Side-chain replacements in a nanobody modelled against an OsmC family peroxiredoxin

The starting design was a nanobody (VHH) modelled against a largely helical surface of an OsmC family peroxiredoxin from Bacteroidota. It met the target mainly through its third complementarity-determining region (CDR3), with support from CDR1 and the framework. All structures were computed, and the effect of each sequence change was inferred from the predicted interface rather than measured.

Target sequence: MTKVTANNGKENYLVEIHSPSGNRIIADEPEEKGGQDKGFSPKELLASALAACTSATVRIFCNRKEWDAKNVHVEIELVEEEGKTIFNRKLQLEGNLDETQRHTLLNVANACPIHKILTHAITVETTLV

Starting design: EVQLLESGGGEVQPGGSLRLSCAASGFTFSDYEMSWYRQAPGKQREWVSVITTNGNTDYAESVKGRFTISRDNAKNTLYLQMSSLRAEDTAVYYCTSIFEDDDDIFNFEEYWGQGTLVTVKP

Predicted complex (target, then binder):
Amino acid sequence: MTKVTANNGKENYLVEIHSPSGNRIIADEPEEKGGQDKGFSPKELLASALAACTSATVRIFCNRKEWDAKNVHVEIELVEEEGKTIFNRKLQLEGNLDETQRHTLLNVANACPIHKILTHAITVETTLV
Amino acid sequence: EVQLLESGGGEVQPGGSLRLSCAASGFTFSDYEMSWYRQAPGKQREWVSVITTNGNTDYAESVKGRFTISRDNAKNTLYLQMSSLRAEDTAVYYCTSIFEDDDDIFNFEEYWGQGTLVTVKP
């Protein structure tokens, strides 16, 4: 089970989020949206989850196969269009990798757990306590 | 158990056509991106084509316009329609996918069938 807790004091958009083990992040919004830009926006956090999952999955695969991936670079752009959200993911792989290895790593990226979560039906259940 | 079984290979004249099939079992086929790879004698495996869960396709430049990948999720079967075959297409063809290994986070393994031989006669 994965759990986070989020707390807002009284400032718009400013949220402190903790993991059970004590990791801490700050969420906010850019100033043009009324925030103070003190942390990642909620949509940036969503994109970050996919970026982190992609990067880790590809790196772990390369390390296990002893493939020379000197750098795994991931860019995520969220584009919102009528009734849908598109995650545009760019994967840039630096290292001694041939074209077959690069296509295998693209498949590996597409297999990462967050990618699968985002591409299947999602249910959100809310309880007032 | 994941199983991938290729069939449909054989001998063909240059310019001819073959249809390869890959029967899949042991997993929810529609949830997985599927690929074809090939290995010519004395050469390394090379990527040929991919079809995503949404049906999007891509191809190696050497086969673009001549090969068509498709899938039938109701039959758990992946296909490769090959046409305008050339001597350079002679290889063992493998269907593949990537699967999470049991109990390990972020640990993924490639699964390969035994392959099916395509020989394009000179």

Residues were numbered sequentially along each chain, without an antibody numbering scheme. In CDR3, Ile98, Phe106 and Phe108 covered a mostly nonpolar patch that included target Ala56, Thr57, Ile60, Val108, Ala111 and Pro113, while binder Glu109 and Glu110 formed salt bridges with target Arg64 and Lys65, respectively. Framework Tyr37 and Trp47 lay against target Thr100, His103 and Thr104, and CDR1 Asp31 and Glu33 hydrogen-bonded to target His120 and Asn110. Each variant was compared with the parent sequence, meaning the best design up to that point.

The combination of p.Ser97Gly, p.Phe106Val, p.Asn107Ser and p.Glu109Asp was predicted to be unfavorable for binding. In the parent CDR3, Ser97 had grazed target Asn107, Phe106 had covered target Ala56, Thr57 and Ile60, and binder Asn107 and Glu109 had both engaged target Arg64. The variant could not be placed reliably, so its contacts offered no explanation.

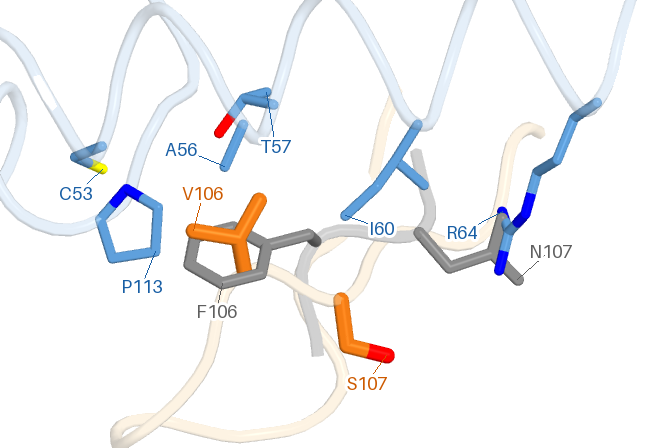
Binder p.Phe106Val and p.Asn107Ser near target Ala56, Thr57, Ile60 and Arg64, with old side chains in gray, new ones in orange and target residues in blue. These views use one predicted model apiece and draw its polar contacts as dashes; some don't hold up in repeat predictions, and the text doesn't count them.

When p.Ile98Phe was put into CDR3, predicted affinity for the target fell. The isoleucine had rested on target Asn107, Val108 and Ala111. A rigid aromatic ring may have fitted this helical surface poorly, although no dependable pose was available to confirm it.

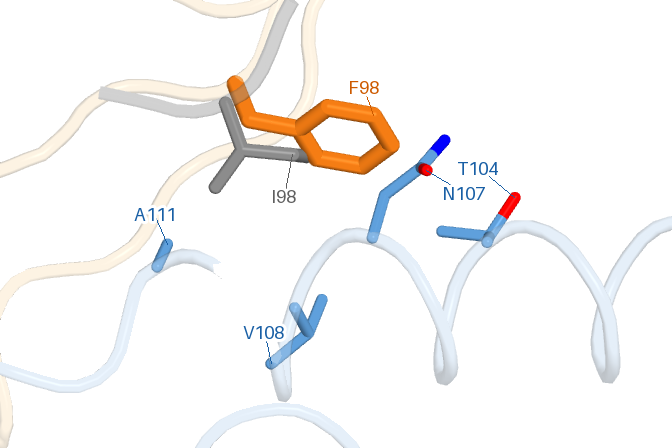
Binder p.Ile98Phe beside target Thr104, Asn107, Val108 and Ala111.

The modelled affinity conferred by p.Glu33Asn in CDR1 roughly equalled that of the parent sequence. The shorter side chain still touched target Asn110, but lost its hydrogen bond there and its packing against target Asn107. A new hydrogen bond from binder Ser35 to target Asn107 and a salt bridge from binder Glu100 to target Lys116 may have compensated.

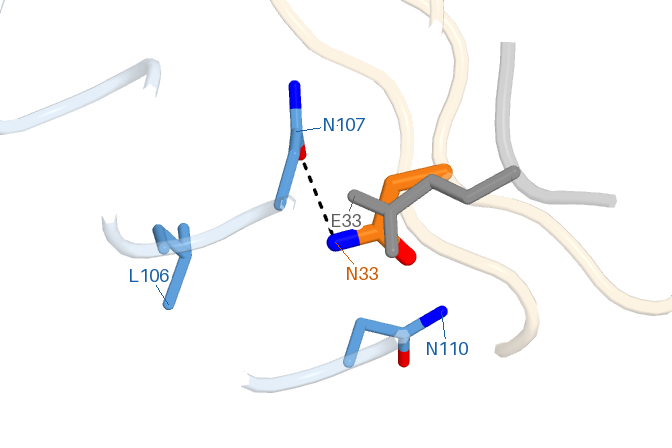
Binder p.Glu33Asn with target Leu106, Asn107 and Asn110.

For p.Thr52Glu in CDR2, the computed consequence was that binding held. Threonine had made no persistent contact, and glutamate only brushed target Asn110, consistent with a position at the rim of the interface. Binder Glu100 again paired with target Lys116, but the starting design remained the parent sequence.

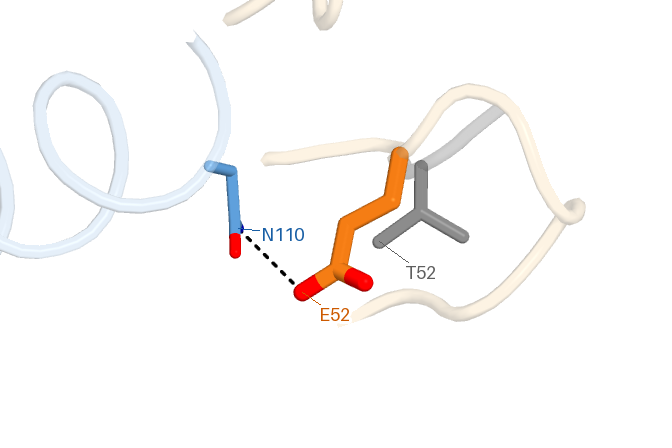
Binder p.Thr52Glu next to target Asn110.

With p.Glu33Gln, p.Asp58Pro, p.Phe106Ala and p.Glu109Ser in place, the parent sequence was outperformed as a predicted binder. Gln33 kept the contacts of the glutamate and added a hydrogen bond to the backbone of target Asn107, plausibly because an amide can donate a hydrogen bond where a carboxylate cannot. Binder Ser35 bonded to the same residue, while CDR2 position 58 had no lasting contact before or after. In CDR3, Ala106 retained only target Ile60 among the former partners of the ring, and binder Ile105 joined it there. Target Arg64 lost its links to binder positions 107 and 109 but bonded to the backbone of binder Ala106. No single replacement could be credited, and all four were carried forward.

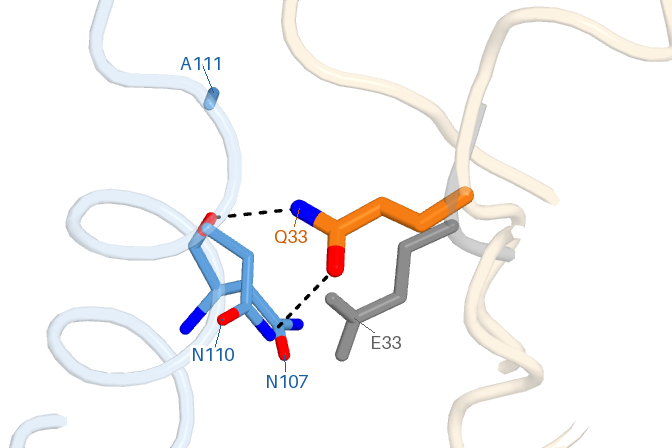
Binder p.Glu33Gln with target Asn107, Asn110 and Ala111.

On this background, p.Thr52Gln was predicted to be favorable for binding and was retained. Threonine had lightly touched target Asn110, and the longer glutamine also grazed target Leu106. A neutral amide with more reach may have suited this edge of the site, though such faint contacts explained little of the gain.

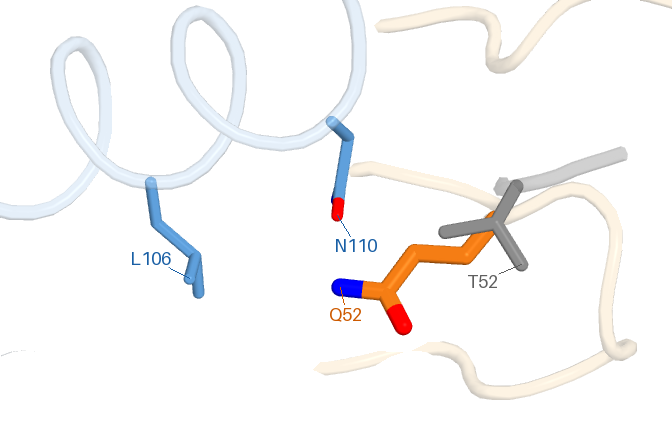
Binder p.Thr52Gln beside target Leu106 and Asn110.

When p.Ile98Leu was introduced, expected affinity for the target held. Both isomers lay against target Asn107 and Val108, suggesting that the position of the side-chain branch mattered little in this background. Isoleucine was kept.

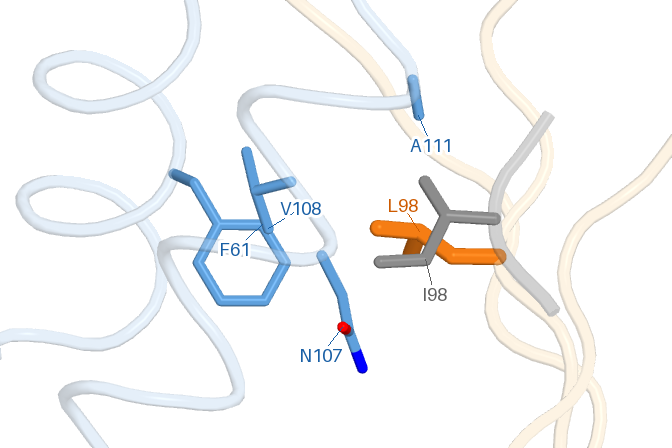
Binder p.Ile98Leu among target Phe61, Asn107, Val108 and Ala111.

The predicted affinity conferred by p.Glu110Asp in CDR3 trailed that of the parent sequence. Aspartate preserved the salt bridge with target Lys65 but no longer lay against target Phe61. The extra methylene of glutamate probably allowed one side chain to serve both the aromatic ring and the positive charge.

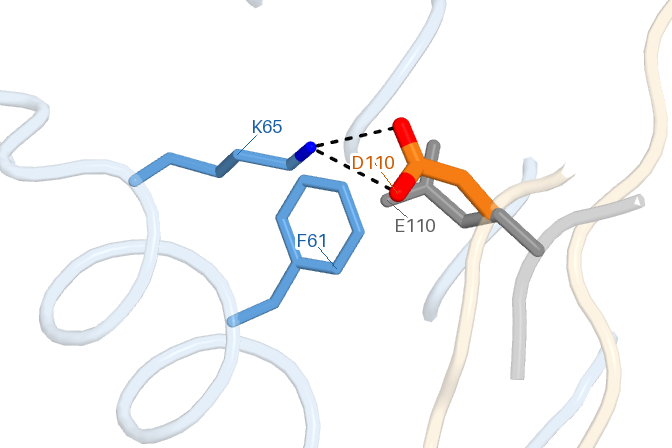
Binder p.Glu110Asp with target Phe61 and Lys65.

In the case of p.Ala106Asn, modelled binding was essentially unchanged. In the model of the current parent sequence, alanine only skimmed target Ile60, whereas asparagine packed against it and made a backbone hydrogen bond to target Arg64. Binder Ile98 meanwhile lost its packing on target Val108, which may have offset these contacts.

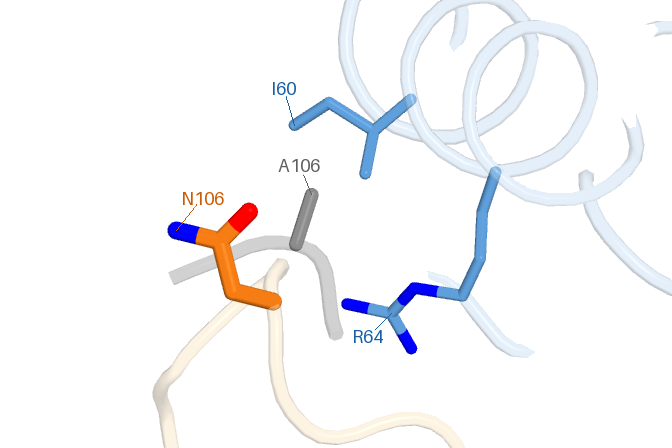
Binder p.Ala106Asn near target Ile60 and Arg64, with the old binder superposed on the new pose.

With p.Ala106Val instead, the parent sequence was matched in predicted binding. The light touch on target Ile60 gave way to a backbone hydrogen bond with target Arg64. Such a bond does not use the side chain, which may explain why alanine, asparagine and valine fared alike. Alanine stayed in place.

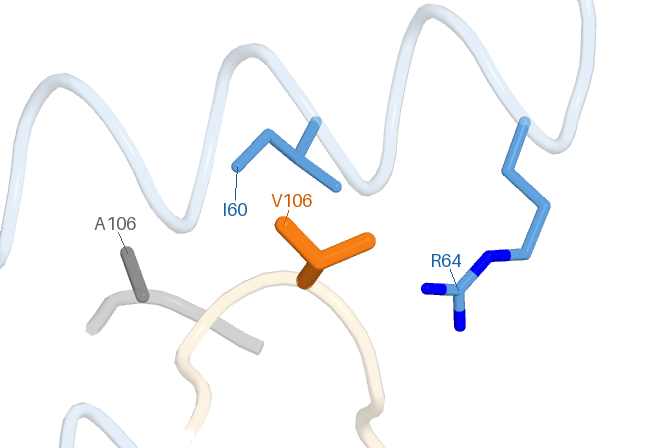
Binder p.Ala106Val near target Ile60 and Arg64, with the old binder overlaid on the new pose.

The CDR3 replacement p.Asp103Glu was computed to be neutral for binding and was not adopted. Either acid made only glancing contact with target Pro113, so the longer side chain apparently found no new partner. Added packing of binder Phe108 on target Ile60 brought no evident benefit.

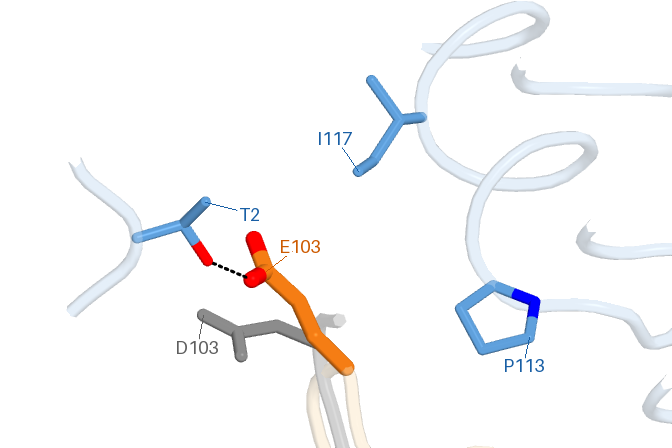
Binder p.Asp103Glu with target Thr2, Pro113 and Ile117.

When p.Glu100Ile was put into CDR3, predicted affinity for the target rose. Glutamate had lain against target Pro113 and Lys116, forming a salt bridge with the latter. Isoleucine covered target Ala111 and Pro113 and held the lysine through a backbone hydrogen bond, while binder Asp102 took over the salt bridge. The loop thus seemed to gain a nonpolar match without giving up the charge pair. Binder Tyr32 lost a hydrogen bond to target Lys116, and binder Ile98 loosened from target Val108, but the variant became the parent sequence.

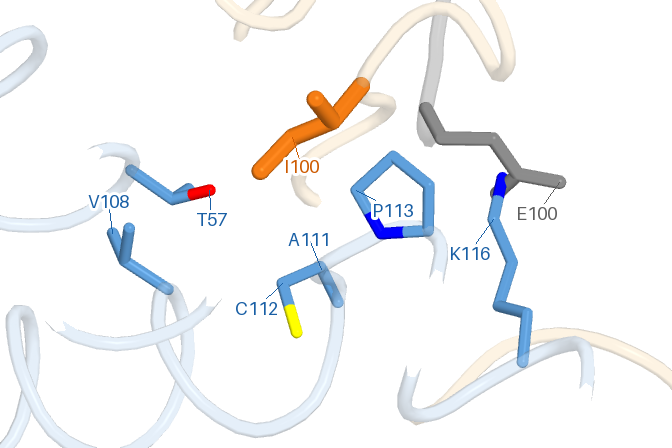
Binder p.Glu100Ile among target Thr57, Val108, Ala111, Pro113 and Lys116.

The modelled affinity conferred by p.Ile98Phe, p.Ile105Pro, p.Ala106Gly and p.Asn107Asp fell far behind that of the parent sequence. Binder Ile98 had lightly touched target Phe61, Thr104, Asn107, Val108 and Ala111, whereas phenylalanine pressed on target Phe61, Val108 and Ala111. Proline at 105 kept target Ile60 but exchanged target Ala56 and Pro113 for Thr57. Binder position 106 retained its backbone bond to target Arg64, and position 107 remained unengaged. Further away, binder Ser35 lost its bond to target Asn107, and framework Trp47 released target Thr100, which bonded to binder Arg45 instead. Together with new packing by binder Val50 and Gln52, this suggested that the nanobody had shifted, perhaps through added bulk, altered loop flexibility or both.

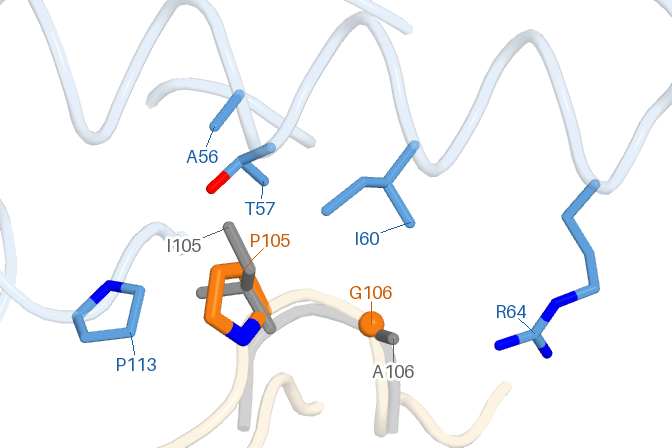
Binder p.Ile105Pro and p.Ala106Gly with target Ala56, Thr57, Ile60, Arg64 and Pro113.

For p.Gln52Glu, the predicted consequence was that binding worsened. The contacts did not account for this, since glutamate packed on target Asn110, which glutamine had only brushed, and added a hydrogen bond to target His115. The cost of partly desolvating a charge was one possible reason. The result agreed with the earlier variants, in which glutamate had merely matched threonine and glutamine had surpassed it.

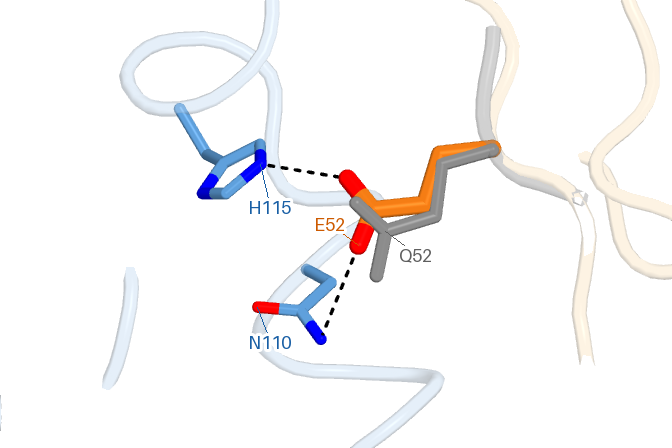
Binder p.Gln52Glu near target Asn110 and His115, with the old binder superposed on the new pose.

When p.Ile98Leu was made again, now alongside binder Ile100, the parent sequence remained the better predicted binder. Leucine concentrated the scattered light contacts of isoleucine on target Val108. Binder Gln33 lost its packing and Ser35 its hydrogen bond at target Asn107, and the backbone bond to target Thr100 again passed from binder Trp47 to Arg45. Because the same replacement had earlier been neutral, isoleucine at position 100 may have made this site less tolerant of a change in shape.

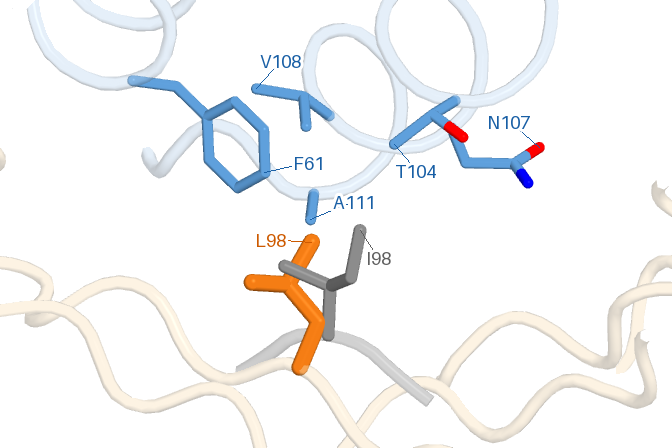
Binder p.Ile98Leu with target Phe61, Thr104, Asn107, Val108 and Ala111.

At the same position, p.Ile98Tyr was computed to be unfavorable for binding. Tyrosine packed against target Phe61, Thr104 and Asn107, all only grazed by isoleucine, and binder Val50 also reached target Asn107. These closer contacts did not explain the decline, but together with the phenylalanine result it suggested a site poorly suited to aromatic bulk.

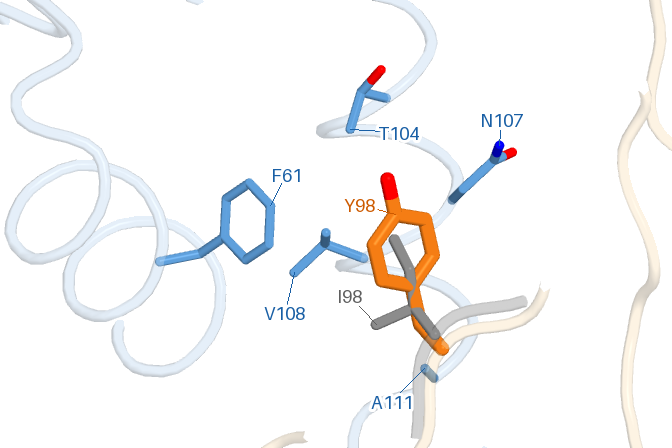
Binder p.Ile98Tyr among target Phe61, Thr104, Asn107, Val108 and Ala111.

The expected affinity conferred by p.Asp31Ser, p.Ser35Ala, p.Ala106Val and p.Phe108Pro trailed that of the parent sequence. In CDR1, Ser31 turned a faint contact with target His120 into a hydrogen bond, but Ala35 lacked the hydroxyl that had bonded to target Asn107. In CDR3, Val106 traded the backbone bond to target Arg64 for packing on target Ile60, and Pro108 still met target Phe61 and Arg64. The loop appeared to rearrange, as binder Asp102 lost its salt bridge with target Lys116 and binder Ile105 left target Ala56. Valine at 106 had been neutral in an earlier background, so the lost hydroxyl and the proline were plausible causes, though neither was tested alone.

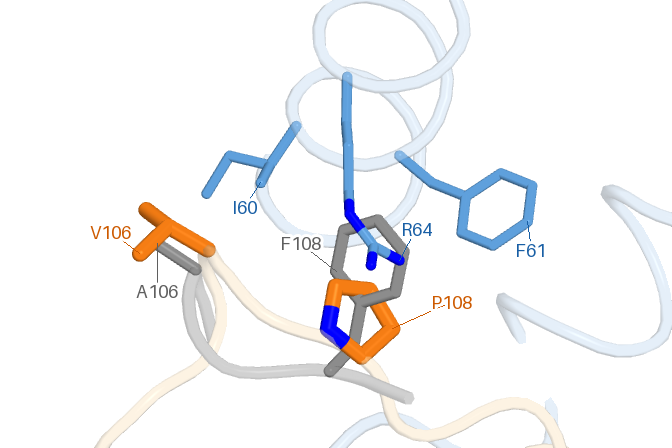
Binder p.Phe108Pro and p.Ala106Val beside target Ile60, Phe61 and Arg64.

In the case of p.Asp31Glu, p.Gln52Glu, p.Ile98Leu and p.Phe99Arg, modelled binding worsened. Binder Glu31 lost the light touch on target His120, and position 99 had no stable contact with either side chain. Binder Glu52 hydrogen-bonded to target Asn110 and His115, while binder Leu98 settled on target Val108. Despite a new bond from binder Asn54 to target Thr119, binder Ser35 and Trp47 again lost their hold on target Asn107 and Thr100. The replacements at 52 and 98 had each been unfavorable alone in this parent sequence and probably contributed.

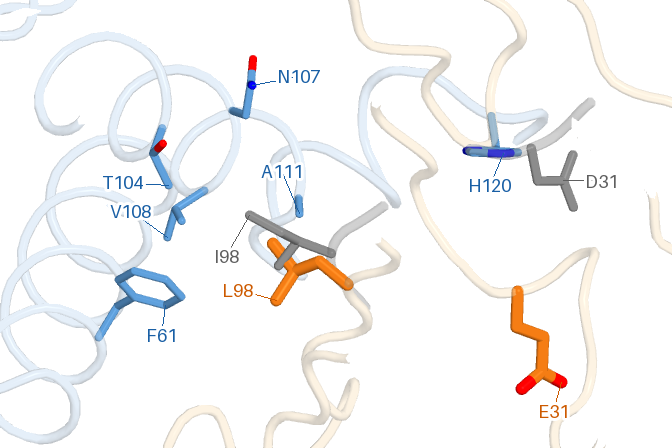
Binder p.Ile98Leu and p.Asp31Glu with target Phe61, Asn107, Val108, Ala111 and His120.

The best design overall carried p.Glu33Gln, p.Thr52Gln, p.Asp58Pro, p.Glu100Ile, p.Phe106Ala and p.Glu109Ser. It was predicted to bind far better than the starting design, with moderate confidence in the modelled interface.

Final design: EVQLLESGGGEVQPGGSLRLSCAASGFTFSDYQMSWYRQAPGKQREWVSVIQTNGNTPYAESVKGRFTISRDNAKNTLYLQMSSLRAEDTAVYYCTSIFIDDDDIANFSEYWGQGTLVTVKP

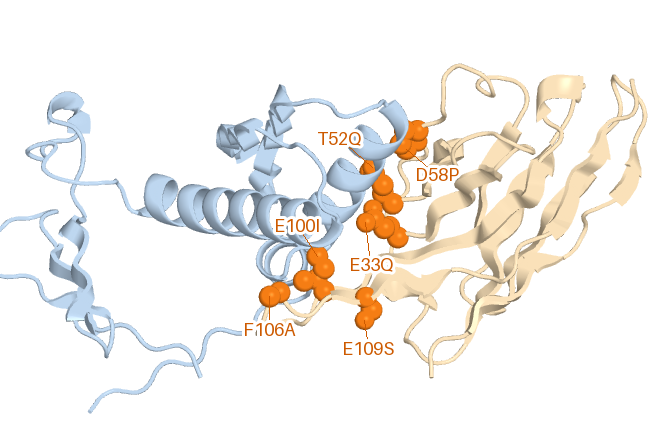
The whole final complex, with the target in pale blue, the binder in pale orange and side chains that differ from the starting design as orange spheres.

Taken together, the predictions favored a CDR3 that laid nonpolar side chains on the target helices and placed acids by the neighboring lysines. Binder Ile100 covered target Ala111 and Pro113, binder Ile105 covered target Ala56, Ile60 and Pro113, and binder Phe108 lay against target Phe61 and Arg64. Binder Asp102 paired with target Lys116, and binder Glu110 was long enough to engage both target Phe61 and Lys65. Position 106 reached target Arg64 through its backbone and accepted alanine, asparagine or valine. Outside CDR3, the favored design presented neutral polar side chains, with Gln33 and Ser35 bonding to target Asn107 and binder Gln52 at the rim, while framework Tyr37 and Trp47 held the helix bearing target Thr100.

The predictions disfavored aromatic residues at binder position 98, and even leucine once Ile100 was present, as well as aspartate at 110 and glutamate in place of Gln52. Prolines at 105 and 108 were suspect, although they appeared only in combinations. Several weaker predicted binders gained contacts while losing those of binder Ser35 and Trp47, which suggested that preserving the fit across the whole site mattered more than tightening it at any one position.